The starting design is a 118-residue nanobody that has no reliably predicted position on its target, cytochrome B561 from Pseudomonadota. All structures and effects described here are computed, and none has been confirmed by experiment.

Target: MLNSTAQIETSNPSRLIRRLCKHWSHKFEVSFDDQQGRIAFGEAQCLLTAGTGSLTAQVQTEDEAQLTRMETVVADHLQRMSADETFNFVWQR

Starting nanobody: EVQLVESGGGLVQPGGSLTLSCAASGSSVSDGYMAWYRQAPGKKRELVAGIAGTGITSYADSVKGRFTISRDNAKNSVYLQMNSLRAEDTAVYYCAVFYDPPNLYAHWGQGTLVTVSS

Structure prediction before any mutation:
Amino acid sequence: MLNSTAQIETSNPSRLIRRLCKHWSHKFEVSFDDQQGRIAFGEAQCLLTAGTGSLTAQVQTEDEAQLTRMETVVADHLQRMSADETFNFVWQR
Amino acid sequence: EVQLVESGGGLVQPGGSLTLSCAASGSSVSDGYMAWYRQAPGKKRELVAGIAGTGITSYADSVKGRFTISRDNAKNSVYLQMNSLRAEDTAVYYCAVFYDPPNLYAHWGQGTLVTVSS
Repeated sequence: MLNSTAQIETSNPSRLIRRLCKHWSHKFEVSFDDQQGRIAFGEAQCLLTAGTGSLTAQVQTEDEAQLTRMETVVADHLQRMSADETFNFVWQR
Repeated sequence: EVQLVESGGGLVQPGGSLTLSCAASGSSVSDGYMAWYRQAPGKKRELVAGIAGTGITSYADSVKGRFTISRDNAKNSVYLQMNSLRAEDTAVYYCAVFYDPPNLYAHWGQGTLVTVSS
């Protein structure tokens, strides 16, 4: 299982967790509250953790190509869910 | 339902350039994660580059700085600009679309051959 993590600055990490988790809840198994979110994509998953002024996103996948795709897709969706914030994703493996 | 057709492959000398194109039909790809994969003989198919709906891109380490992926949603198309080509870039290149992140199922094109040789 491969892992990648990015932390972004945001004024409302709980809102991003709620919006992303609700967006995918109709298709995937999802659980969340104001502090944490988990979205299951079969063998892969995305974990979201709220911090003070920050959101940490972690993706876990079976292979490197899937990991790269998931990093890009999660970043894209978080950017779509923001109101007026622009995020800079730096993924650490 | 969606059909992907690659073009632009061919024979090129080391150091040369090619632009690959992938035209989609049957369905819009504007919300999809689009990618280029390649497969050399006897090797596994590998991700080369990907581009998401808002234009966020990713690249394999072996092609960073040399290849550029782009999309034109009005033409329902994705492109791969390949510069500074090397013999190791020789492969069949495939276009793929993944709908609904993190969709594990891709729709694939038939591939276009790129040969880098003197």

Numbering runs sequentially along each chain, with no antibody scheme applied. Mutations are always in the nanobody, and each design is built on the best design so far.

The first design, T54D+S58H, puts an acid and a histidine in place of small CDR2 hydroxyl residues that have no identifiable partners. The predicted effect is negative. The placement stays uncertain, so contacts cannot explain why.

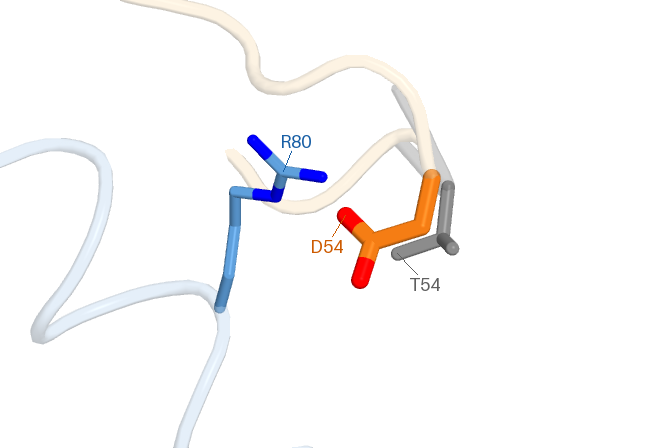
T54D near target Arg80, with the old binder overlaid on the new pose, the old side chain gray, the new one orange and the target blue. In every panel, a dashed line is a polar contact in that particular model; some don't hold up in repeat predictions, and the text doesn't count them.

Y33L+G53A trades a CDR1 aromatic for leucine and adds a methyl group in CDR2, again at positions without known contacts. It underperforms the start in silico, and no dependable interface emerges.

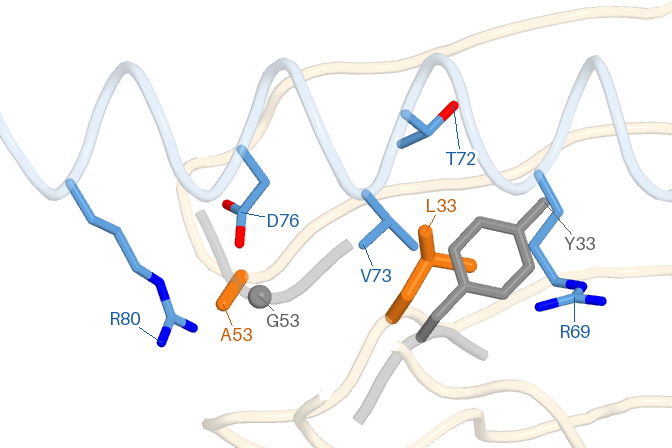
Y33L+G53A with target Arg69, Thr72, Val73, Asp76 and Arg80.

Y33H+S58L+P102I alters all three loops, none yet anchored to the target. This is predicted to diminish binding relative to the start. The complex remains too uncertain to suggest a cause.

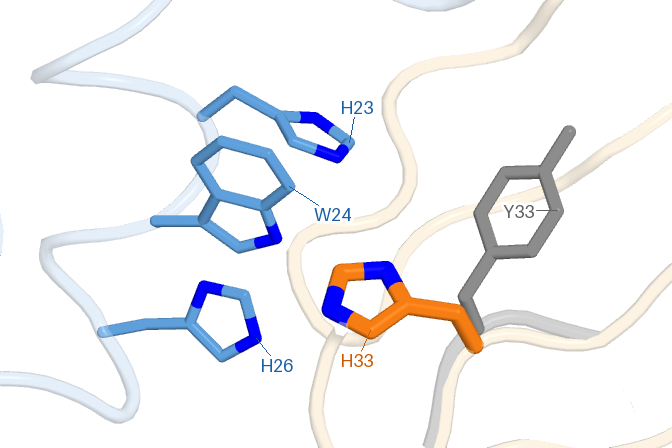
Y33H near target His23, Trp24 and His26, with the old binder overlaid on the new pose.

T54W+I56R+F98W enlarges residues in CDR2 and CDR3 that have no established partners. Compared with the start, the predicted effect is negative. Large side chains can bury more surface, but these produce no settled fit.

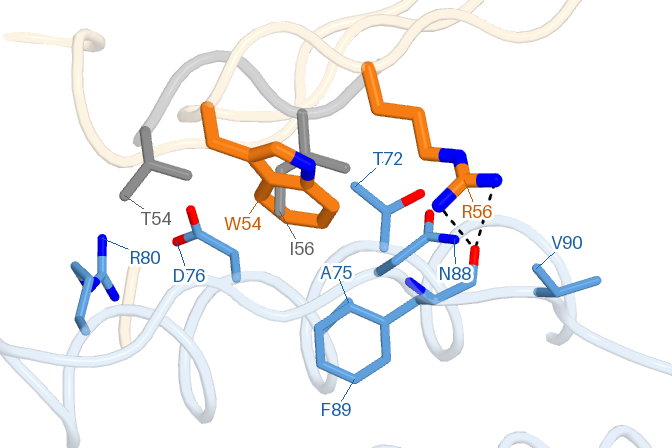
I56R and T54W with target Thr72, Ala75, Asp76, Arg80 and Asn88 to Val90.

Y33P+G53Q+P101L adds a proline to CDR1, replaces a CDR2 glycine and removes a proline from CDR3, all still unplaced. The design underperforms the start in silico. These swaps change backbone freedom, but there is no trustworthy structure in which to judge them.

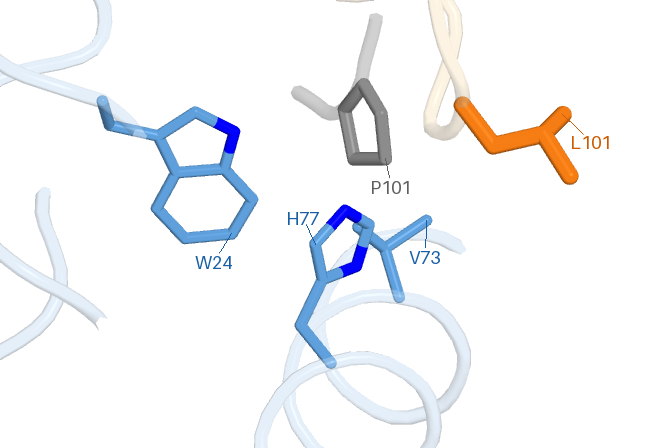
P101L with target Trp24, Val73 and His77.

Y33R+G53D tries opposite charges at two of the same unplaced positions. Binding is predicted to diminish, again without an interpretable interface, so the start remains the best design so far.

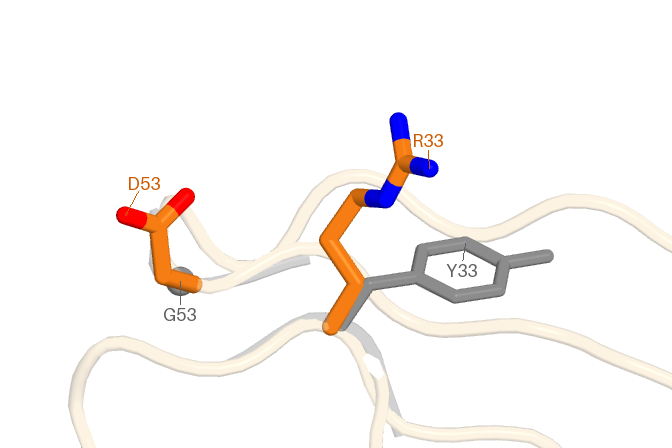
Y33R+G53D, with the old binder overlaid on the new pose and no target residue near enough to draw.

T54G+F98Y+N103K removes a CDR2 side chain and gives CDR3 a hydroxyl and a lysine, where the old residues have no assignable contacts. The predicted effect is strongly positive, and all three mutations carry forward. The nanobody now settles against a mostly helical surface. The Gly54 backbone hydrogen-bonds to target Asp76, while target Arg69 gains packing and a hydrogen bond from Tyr98 and a bond to the Lys103 backbone. Glycine may let CDR2 approach closely while CDR3 holds the arginine, though no single mutation can take the credit.

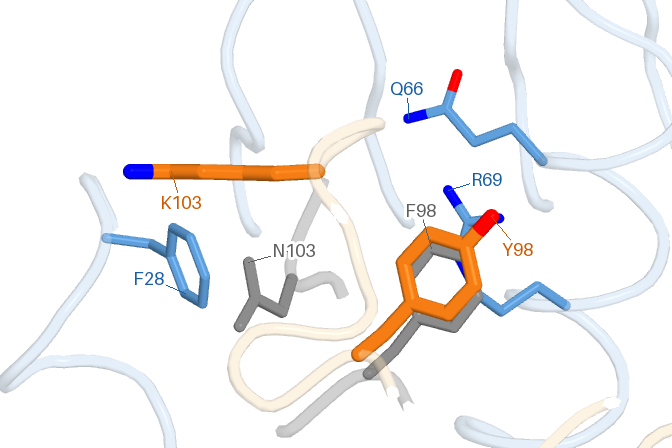
N103K and F98Y with target Phe28, Gln66 and Arg69.

Next comes A52I+Y98D+P102R. Ala52 rests against target Thr72 and Asp76, and Tyr98 holds target Arg69. Pro102 nestles among target Phe28, Phe41 and Met70, with its backbone bonded to target Gln66. In silico, this greatly underperforms the best design so far, and the defined placement disappears. Plausible causes include crowding at position 52, loss of the aromatic ring at 98 and a charge entering a hydrophobic patch at 102.

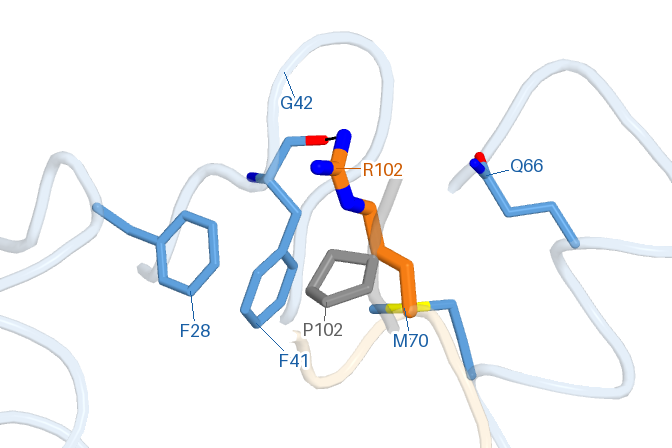
P102R with target Phe28, Phe41, Gly42, Gln66 and Met70.

G54R+T57Y replaces the glycine bonded to target Asp76 and a threonine that only grazes target Thr72. It is predicted to diminish binding sharply. Arg54 keeps the backbone bond and lies against target Asp76 and Arg80, which brings like charges together, while Tyr57 remains peripheral. The hydrogen bonds from Gly55 to target Asp76 and from Tyr98 to target Arg69 are lost. Repulsion and a shifted loop may outweigh the added packing.

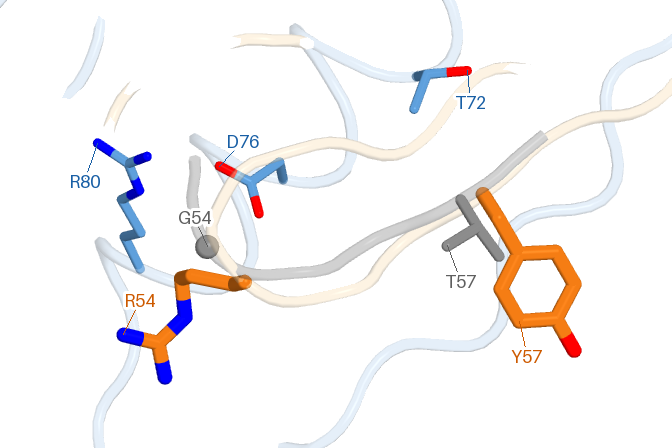
G54R+T57Y with target Thr72, Asp76 and Arg80.

G54R+P102K changes that same glycine beside target Asp76, along with the proline in the target's hydrophobic patch. The predicted effect is strongly negative, and the nanobody can no longer be placed reliably. Burying a lysine among nonpolar residues probably adds to any repulsion at position 54.

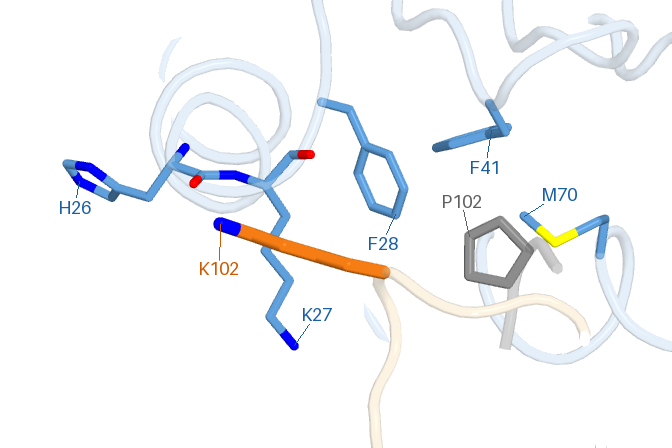
P102K overlaid on the earlier pose, with target His26, Lys27, Phe28, Phe41 and Met70.

In Y33Q+A52N, amides replace the tyrosine lying across target Arg69, Thr72 and Val73 and the alanine against target Thr72 and Asp76. The design underperforms by a wide margin in silico, leaving no clear binding arrangement. Glutamine likely cannot supply the ring's broad surface, and asparagine may be too large or polar for the alanine's place.

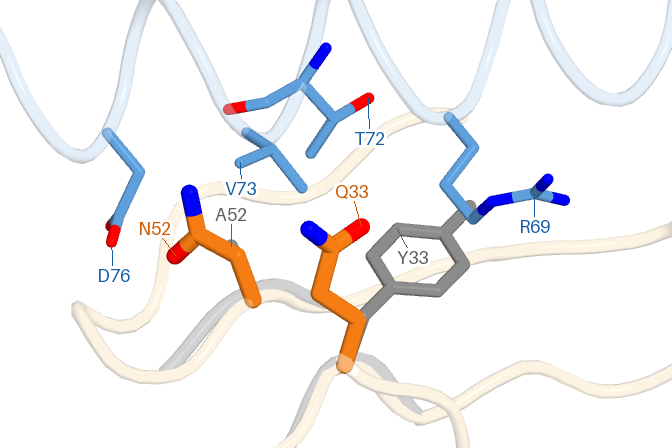
Y33Q+A52N overlaid on the earlier pose, with target Arg69, Thr72, Val73 and Asp76.

A52G+Y98F removes the methyl facing target Thr72 and Asp76, plus the hydroxyl of the tyrosine bonded to target Arg69. Binding is predicted to diminish greatly. Gly52 hardly reaches the helix, and Phe98 keeps its packing without the hydrogen bond. The backbone bonds from binder residues 101 to 103 to target Gln66 and Arg69 also vanish. New hydrogen bonds, from Gly53 to target Asp76 and Asp100 to target Trp24, apparently do not compensate. Either deleted group may help position the loops.

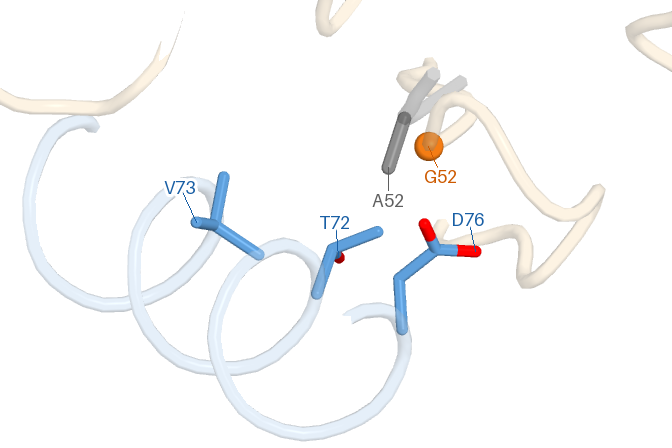
A52G with target Thr72, Val73 and Asp76.

Y99E+P102A changes a tyrosine with no consistent target contact and the proline against target Phe28, Phe41 and Met70. It outperforms the best design so far in silico, and both mutations are kept. Ala102 still meets the phenylalanines, though it loses the methionine contact and the backbone bond to target Gln66. Pro101 now touches target Phe41 and shifts its backbone bond from target Arg69 to Gln66, while Ala52 reaches target Val73. Alanine may let the loop resettle while keeping the patch nonpolar. Glu99 has no steady partner, so its contribution is unclear.

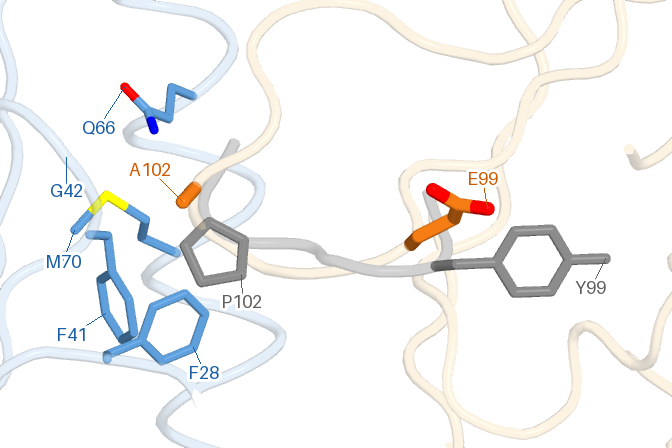
Y99E+P102A with target Phe28, Phe41, Gly42, Gln66 and Met70.

G54H+G55H puts rings on the glycines whose backbones bond to target Asp76. Here the predicted effect is negative. His54 only brushes the aspartate, His55 makes no lasting contact, and Ile56 loses its own backbone bond to it while gaining packing on target Thr72. Tyr33 also slips off target Val73. This turn probably needs glycine's small size or flexibility to present its backbone.

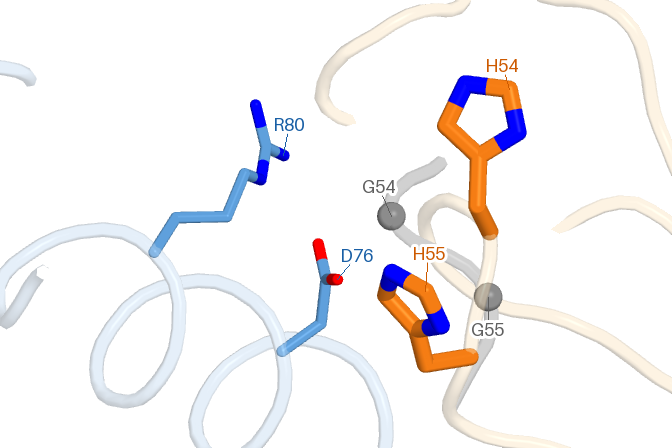
G54H+G55H with target Asp76 and Arg80.

A52N+G53Q+Y98W enlarges the alanine against target Thr72, Val73 and Asp76, a glycine skimming that aspartate, and the tyrosine on target Arg69. It underperforms severely in silico, and its position becomes uncertain. Crowding is a reasonable guess, consistent with the other designs that enlarge position 52.

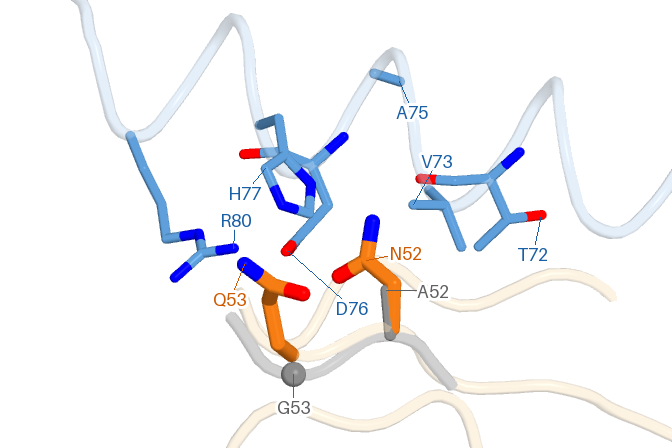
A52N and G53Q overlaid on the earlier pose, with target Thr72, Val73, Ala75, Asp76, His77 and Arg80.

D100E+L104R lengthens an acid that salt-bridges to target Lys27 and leans on target Lys27 and Phe28, and replaces a leucine resting on target Gln66. The pair is predicted to boost binding and is kept. Glu100 retains the salt bridge without the packing, while Arg104 forms a salt bridge with target Asp63 and a hydrogen bond to target Gln66. Framework Leu47 gains contact with target Ala65, Ala102 reaches target Trp24, and Pro101 regains its bond to target Arg69. In exchange, Ala52 leaves target Val73, and the hydrogen bonds from Ile56 to target Asp76 and Tyr98 to target Arg69 disappear. Better charge pairing may explain the net gain, although neither mutation is tested alone.

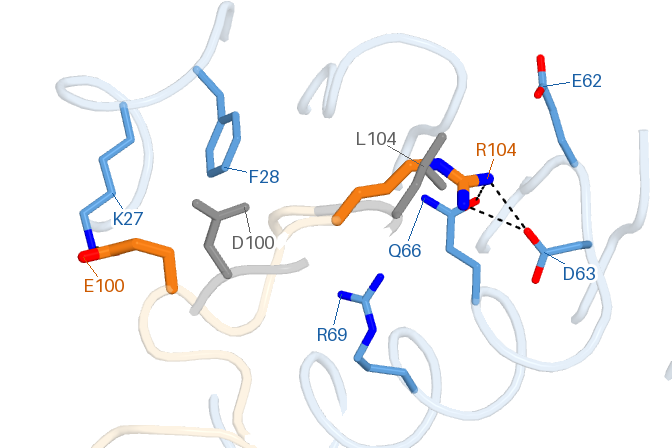
D100E+L104R with target Lys27, Phe28, Glu62, Asp63, Gln66 and Arg69.

The best design overall is therefore T54G+F98Y+Y99E+D100E+P102A+N103K+L104R. It far outperforms the start in silico and has a confidently predicted interface.

Final nanobody: EVQLVESGGGLVQPGGSLTLSCAASGSSVSDGYMAWYRQAPGKKRELVAGIAGGGITSYADSVKGRFTISRDNAKNSVYLQMNSLRAEDTAVYYCAVYEEPAKRYAHWGQGTLVTVSS

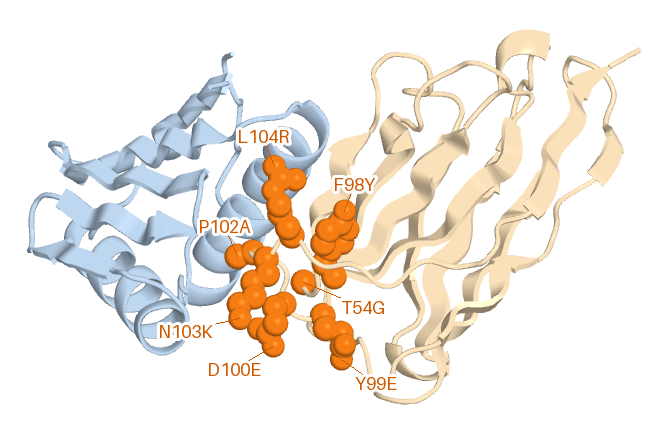
The whole final complex, with the target pale blue, the binder pale orange and side chains that differ from the start as orange spheres.

Against this target, the predictions favor a close fit along the helix carrying Arg69, Thr72, Val73 and Asp76. On the binder, that means tyrosines at 33 and 98 for packing, alanine at 52, and glycines at 54 and 55 offering backbone to the aspartate, supported by Leu47, Ile56 and Ser58. In CDR3, they favor a small nonpolar residue at 102 against target Trp24, Phe28, Phe41 and Met70, with the backbone on either side bonded to target Arg69. Charges suit places where the target offers a partner, as with Glu100 beside target Lys27 and Arg104 beside target Asp63.

The predictions disfavor positive charge at 102, bulk in the glycine turn (especially arginine near target Arg80), resizing Ala52 and replacing either tyrosine. Because every design combines mutations, these preferences for individual positions remain inferences.